A lone tryptophan sits beside a tyrosine on the helical surface of FliJ, a flagellar export protein from Planktomarina. It marks one end of a site that mixes leucines and methionines with charged side chains, and that site was the target for a 67-residue minibinder.

Target sequence: MSRKARLYELMVKRENIELRRKAEVLNELISDQDVLRDLDQKLARMVEENQLEPGPQSVQTLRSKAWYGREMARQQEFTANRLEFLGQEIVTNRNLLAQNKNKERIIADKALEHRKAVALDNDQRAETLMPSKPHSRRF

Starting binder: MTEEEIEEAARKKIESIRKRLKAEGLPDTKKAVLFRVIILYNRYLGRPDDRGRIAKEALKILLEELS

Computed backbone of the complex, before any changes:
Amino acid sequence: MSRKARLYELMVKRENIELRRKAEVLNELISDQDVLRDLDQKLARMVEENQLEPGPQSVQTLRSKAWYGREMARQQEFTANRLEFLGQEIVTNRNLLAQNKNKERIIADKALEHRKAVALDNDQRAETLMPSKPHSRRF
Amino acid sequence: MTEEEIEEAARKKIESIRKRLKAEGLPDTKKAVLFRVIILYNRYLGRPDDRGRIAKEALKILLEELS
Repeated sequence: MSRKARLYELMVKRENIELRRKAEVLNELISDQDVLRDLDQKLARMVEENQLEPGPQSVQTLRSKAWYGREMARQQEFTANRLEFLGQEIVTNRNLLAQNKNKERIIADKALEHRKAVALDNDQRAETLMPSKPHSRRF
Repeated sequence: MTEEEIEEAARKKIESIRKRLKAEGLPDTKKAVLFRVIILYNRYLGRPDDRGRIAKEALKILLEELS
């Protein structure tokens, strides 16, 4: 195996490892987005369920509802902010993955072109040493 | 870790949080446990280690229980 052919082989292997790693990162980001969207919906329902009911309420009930209301509002704001940044991260990572796939294809094409060039060169050297082929019929 | 190992660890983490709340004399309601798990998940968000995967699974379990 030529040194150049080994270099192409290593480059393709490196790009494949990077491709898998980036795909895993992207999948994790999408999974986090799904979880946070579900959390956001459920927090909205919990806020609606935390509304005061008609009639008299104990001091303990009012204090509890106020605490949960404040905490739910904090978590809604955090979740919304995270979803915004996560959406941007997902777009960025999809673009990087697409670039990585294209780079791998280009390297694989160059490796194939080199392999064809080596094979052609070997055939030409063989023809120079044996310009006619009358003895190939022996088998 | 396998997905089964992560799920088991997540359920143990939920129970650990509930027990700690109870031991501290605090409410161990579903909401109280949920908020502790949300905080935990946000701490590990974006980290590629098993603690983040466990926190995420714990959150998913609790969110399914609310549906």

All structures and binding outcomes described here were predicted by computer, and none was measured. Each trial applied one or more mutations to the baseline, the best binder up to that point.

Trial 1 made A32G, in the binder's second helix, and was expected to enhance affinity. Alanine only grazed target Y68, and glycine did the same, so the contacts did not explain the gain. G32 became part of the baseline.

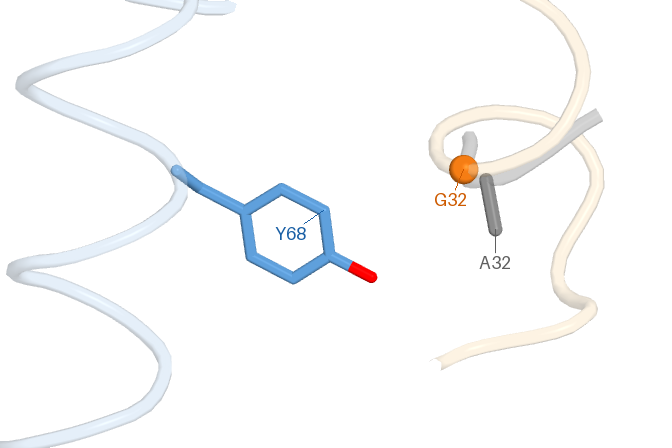
A32G near target Y68, with the old side chain in gray, the new in orange and the target in blue. In every panel, a dashed line is a polar contact in that particular model; only those that persist from model to model count as bonds in the text.

Trial 2 combined K31D+F35Q+L66F, for a large predicted loss. In the second helix, binder F35 had rested against target M46, W67, Y68, E71 and M72, whereas glutamine reached only E71 and M72. Binder D31 kept its neighbors and added a hydrogen bond to target Y68, while F66, in the third helix, still lay against target K42. Uncovering the aromatic patch was a plausible cause, though the mutations were not separated.

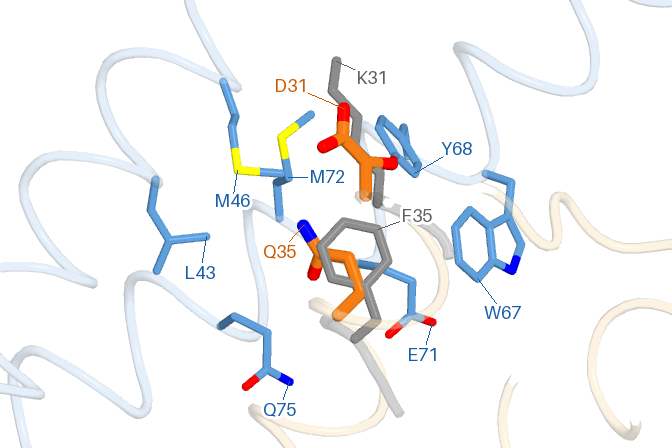
F35Q and K31D, with target residues including M46, W67, Y68, E71 and M72.

With L34F+Y41R in trial 3, the modelled interface deteriorated sharply. From the second helix, binder L34 had touched target M46, and binder Y41 had hydrogen-bonded to target D32 while leaning on L36. The variant could not be placed reliably on FliJ, leaving its contacts unknown. Arginine might seem a natural partner for an aspartate, but it lacks the ring that tyrosine can lay against a leucine.

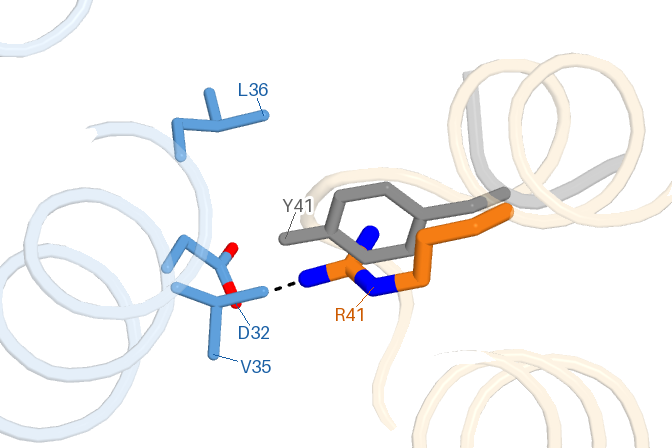
Y41R beside target D32, V35 and L36.

Trial 4 tested K31R alone, which was predicted to destabilize the complex greatly. The lysine had lain along target M46 and Y68. Arginine kept M46 but left Y68 and hydrogen-bonded to target N50. Elsewhere, binder T29 lost its hydrogen bond to target Y68 and binder K56 its packing against target S31, although binder L59 gained target L39. With the charge unchanged, the bulkier tip may have nudged the binder out of position.

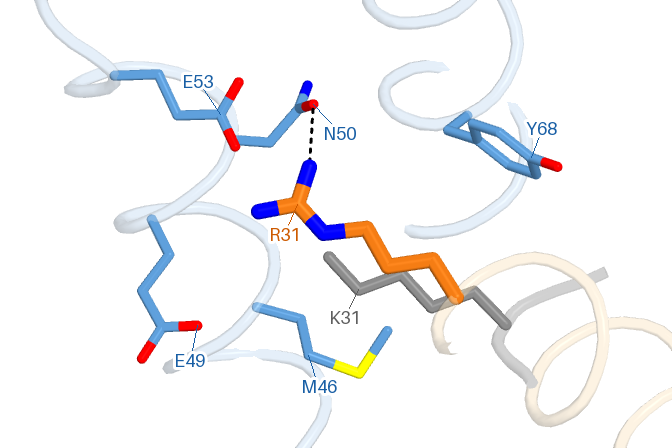
K31R among target M46, E49, N50, E53 and Y68.

I39F, in trial 5, left predicted affinity about the same. This second-helix isoleucine only brushed target E71 and Q75, and phenylalanine found no consistent partner. The extra hydrophobic surface apparently had nothing to cover, and it was not kept.

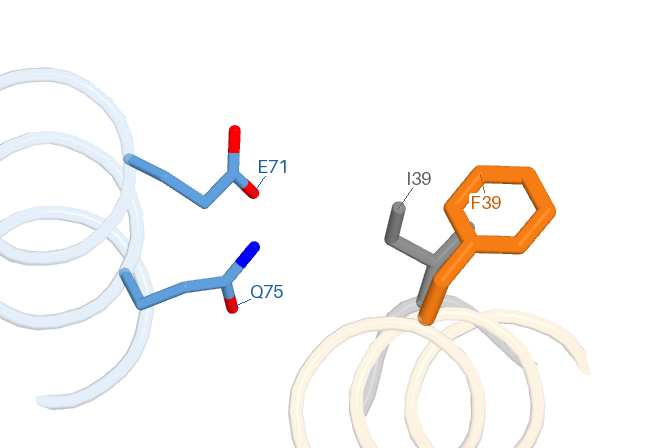
I39F with target E71 and Q75.

Trial 6 paired I39M+L45A, and the modelled interface held roughly steady. Binder M39 stayed at the fringe, near target Q75. Binder L45, in a loop, had sat against target D32 and R82, while alanine merely skimmed R82. The leucine's contacts therefore seemed to be worth little. The baseline stood.

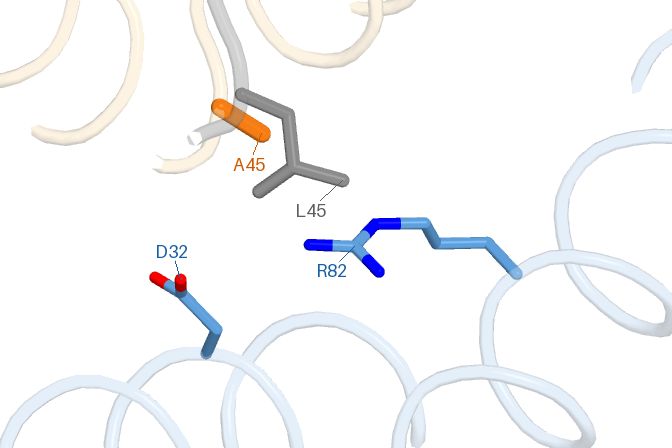
L45A with target D32 and R82.

F35Y+S67E, in trial 7, was expected to reduce affinity. The tyrosine hydrogen-bonded to target E71 and touched W67 and Q75, but gave up M46, Y68 and M72. At the binder's end, E67 formed a salt bridge with target K42 while approaching the like-charged target D38. Lost packing, repulsion or both could have outweighed the new polar bonds.

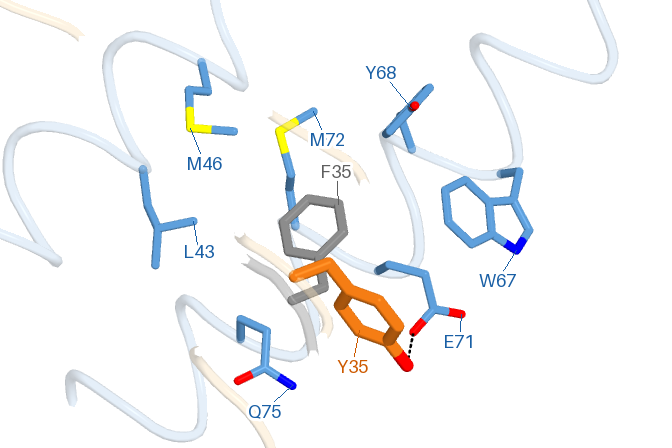
F35Y, with target residues including M46, W67, Y68, E71 and Q75.

Trial 8 introduced Y41N+K60L and brought a steep predicted loss. Binder K60, in the third helix, had touched target V35, close to where binder Y41 met target D32 and L36. No dependable arrangement of the complex emerged. Asparagine can form hydrogen bonds but has far less reach than tyrosine, which offered one possible explanation.

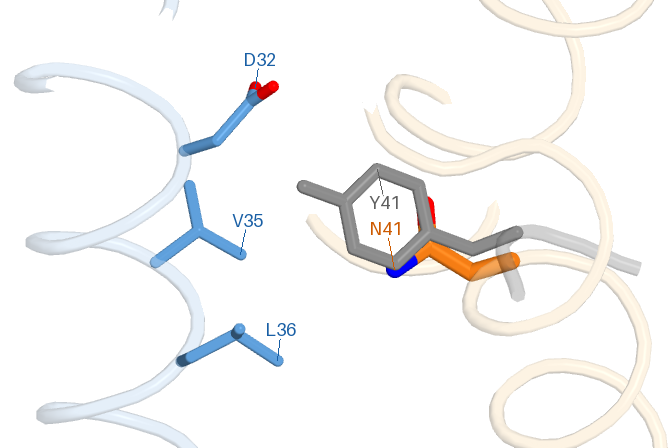
Y41N beside target D32, V35 and L36.

In trial 9, Y41R+L66A was predicted to weaken binding severely. Both the tyrosine facing target D32 and the leucine against target K42 were gone, and the binder's placement was again uncertain. Every replacement of binder Y41 had come with a large loss, which suggested an anchoring role, although each also had a companion mutation.

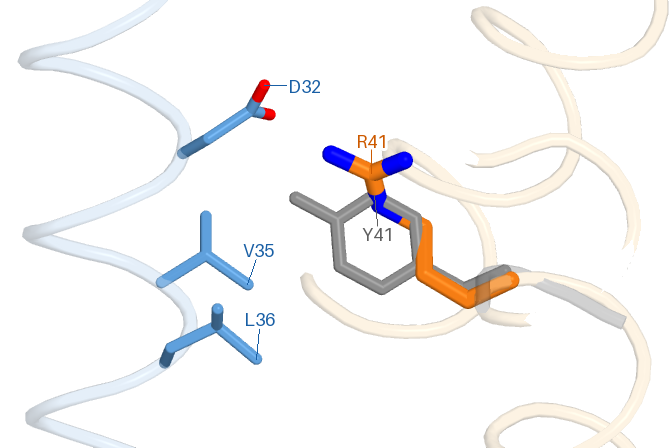
Y41R laid onto the earlier design's pose, with target D32, V35 and L36.

Trial 10 made F35K+S67Q, and the modelled interface deteriorated badly. Lysine retained target W67 and E71 but lost M46, Y68 and M72. Binder Q67, like the serine before it, hardly met target K42, so suspicion fell on position 35. A positive charge near the target's glutamate seemed a poor exchange for nonpolar contact with its methionines and tyrosine.

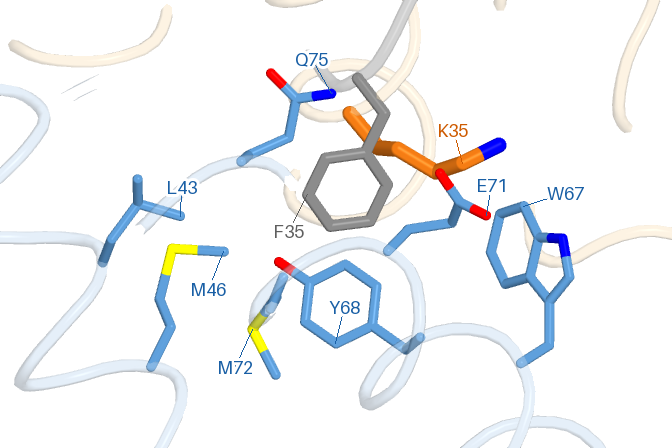
F35K, with target residues including M46, W67, Y68, E71 and M72.

L34H+I38A+L63I, in trial 11, gave a large predicted loss. In the baseline, binder L34 met target M46, binder I38 met target L39 and Q75, and binder L63, in the third helix, met target D38, L39 and K42. The variant had no trustworthy placement. Changing polarity, size and branching together may have disrupted this hydrophobic middle of the interface, but no single mutation could be blamed.

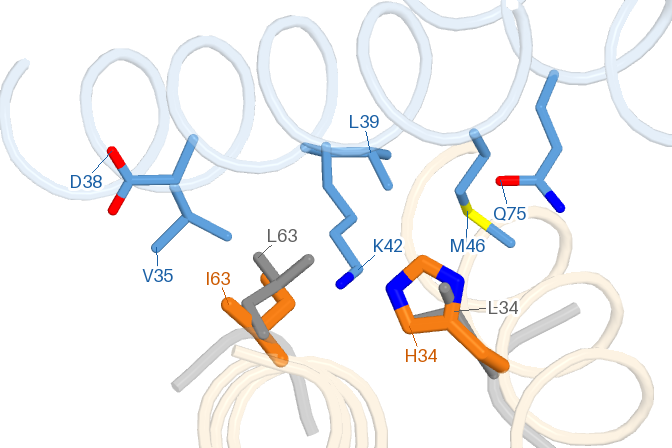
L63I and L34H, with target residues including D38, L39, K42 and M46.

Trial 12 combined K31Q+N42H+L45F and was predicted to stabilize the complex. Binder N42, in the second helix, had scarcely reached target Q75 and R82. Histidine settled against target F78 and R82 and made hydrogen bonds to R82, including through the backbone. Binder F45 kept the leucine's partners and extended to target L86, while binder Q31 preserved contact with target M46 and Y68. Binder L63 also gained a backbone hydrogen bond with target K42. Flat rings pair well with arginine and phenylalanine, which probably suited this end of the site. All three mutations joined the baseline.

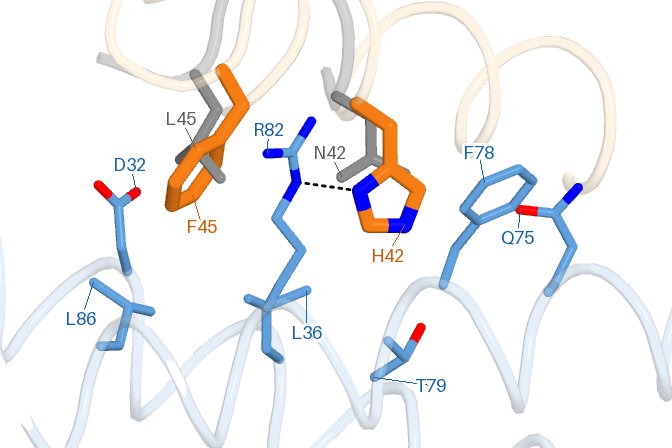
N42H and L45F, with target residues including D32, F78, R82 and L86.

Trial 13 applied H42N+F45L+L66V and was expected to reduce affinity. The restored asparagine touched target F78 but lost the hold on R82, and the restored leucine fell short of target L86. Binder V66 still met target K42. Since binder Q31 remained, the result pointed toward the rings at 42 and 45, provided the valine was harmless.

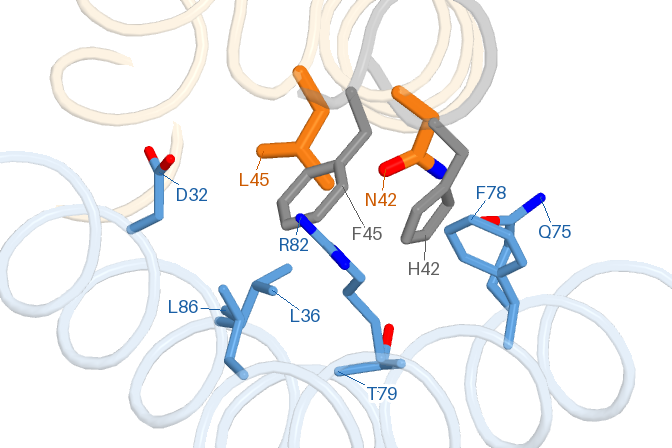
H42N and F45L, with target residues including D32, F78, R82 and L86.

The single mutation L63A, in trial 14, produced a heavy predicted loss. Leucine had spanned target D38, L39 and K42, but alanine reached only K42, and binder L66 lost its own contact with that lysine. The leucine appeared both to fill space over target L39 and to keep the end of the third helix seated.

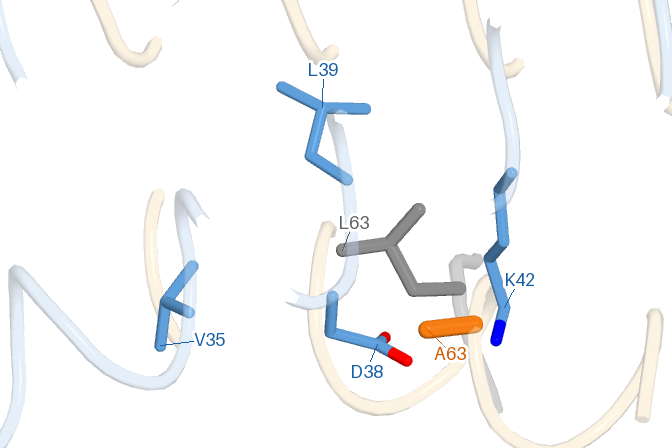
L63A with target V35, D38, L39 and K42.

In trial 15, F45P+L63K was predicted to destabilize the complex strongly. Proline lost target L86 and only grazed D32 and R82. Binder K63 made a salt bridge with target D38 and a hydrogen bond to the backbone of target V35, but no longer covered target L39. Along the same helix, binder K56, K60 and L66 lost their packing against target S31, V35 and K42, respectively. New polar bonds again seemed unable to replace a close fit, though either mutation could have done the damage.

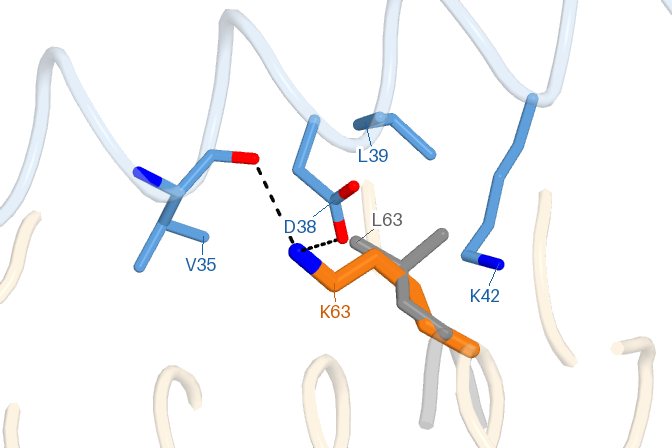
L63K with target V35, D38, L39 and K42.

Trial 16 made L66V alone, with no appreciable change in predicted affinity. Valine lay against target K42 as leucine had, and the baseline kept L66. This made the reversals at 42 and 45 the likely source of the loss in trial 13, without showing which mattered more.

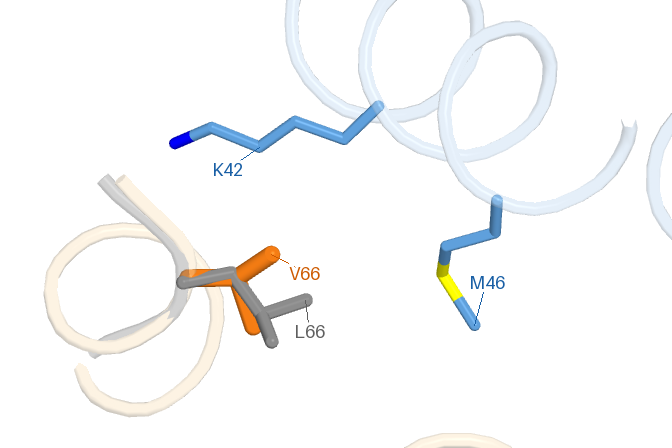
L66V with target K42 and M46.

With F35L+I38A in trial 17, the modelled interface improved. Leucine retained all of the phenylalanine's partners and added target Q75, while binder A38 kept target Q75 and let go of target L39. Binder L21, in the first helix, and L26, in a loop, now reached target W67, and binder P27 met target S64, although binder L63 lost its backbone hydrogen bond. The smaller side chains may have let the binder settle closer around the tryptophan. Position 35 evidently did not need a ring, and I38A, part of the loss in trial 11, was acceptable in this company. Both mutations were kept.

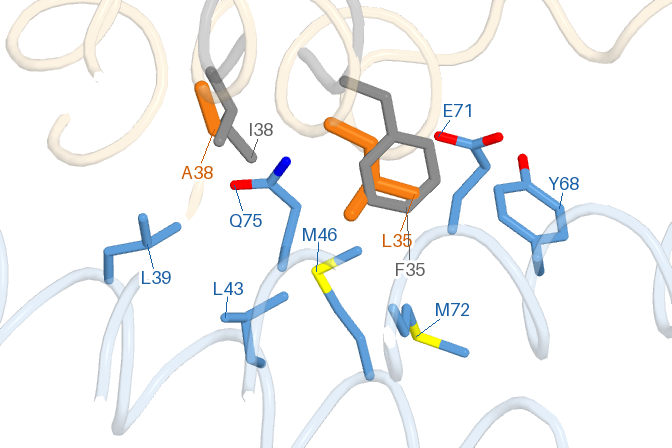
F35L and I38A, with target residues including L39, M46, Y68, M72 and Q75.

The best design overall carried K31Q+A32G+F35L+I38A+N42H+L45F, a large predicted gain over the start.

Final binder: MTEEEIEEAARKKIESIRKRLKAEGLPDTKQGVLLRVAILYHRYFGRPDDRGRIAKEALKILLEELS

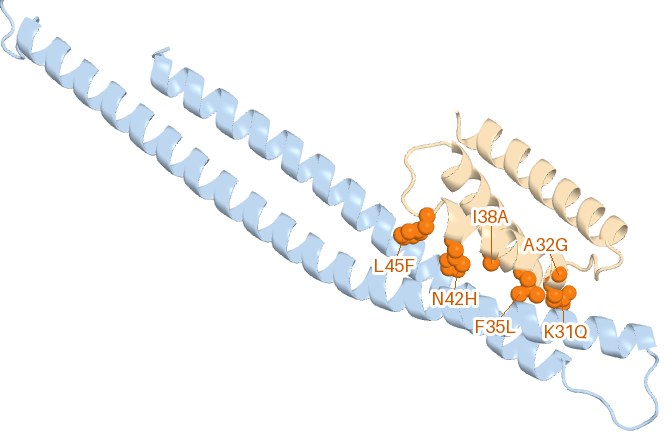
The whole final complex, with the target in pale blue, the binder in pale orange and side chains that differ from the start as orange spheres.

For this face of FliJ, the predictions favored a nonpolar side chain at binder position 35 to cover target M46, W67, Y68 and M72, with leucine alongside a small A38 doing best. In the middle, they favored leucine at 63 over target L39. At the far end, they favored binder Y41 against target D32 and L36, and the binder pair H42 and F45 around target F78, R82 and L86. Binder T29 bonded to target Y68 and binder K56 formed salt bridges with target E28 and D32, though neither was varied. Glycine at 32 helped for no visible reason, and positions 39 and 66 allowed some latitude.

The predictions disfavored arginine at 31 and alanine at 63, each tested alone, along with combinations that removed Y41 or put a polar group at 35. Above all, they argued against giving up snug nonpolar contact for a new hydrogen bond or salt bridge.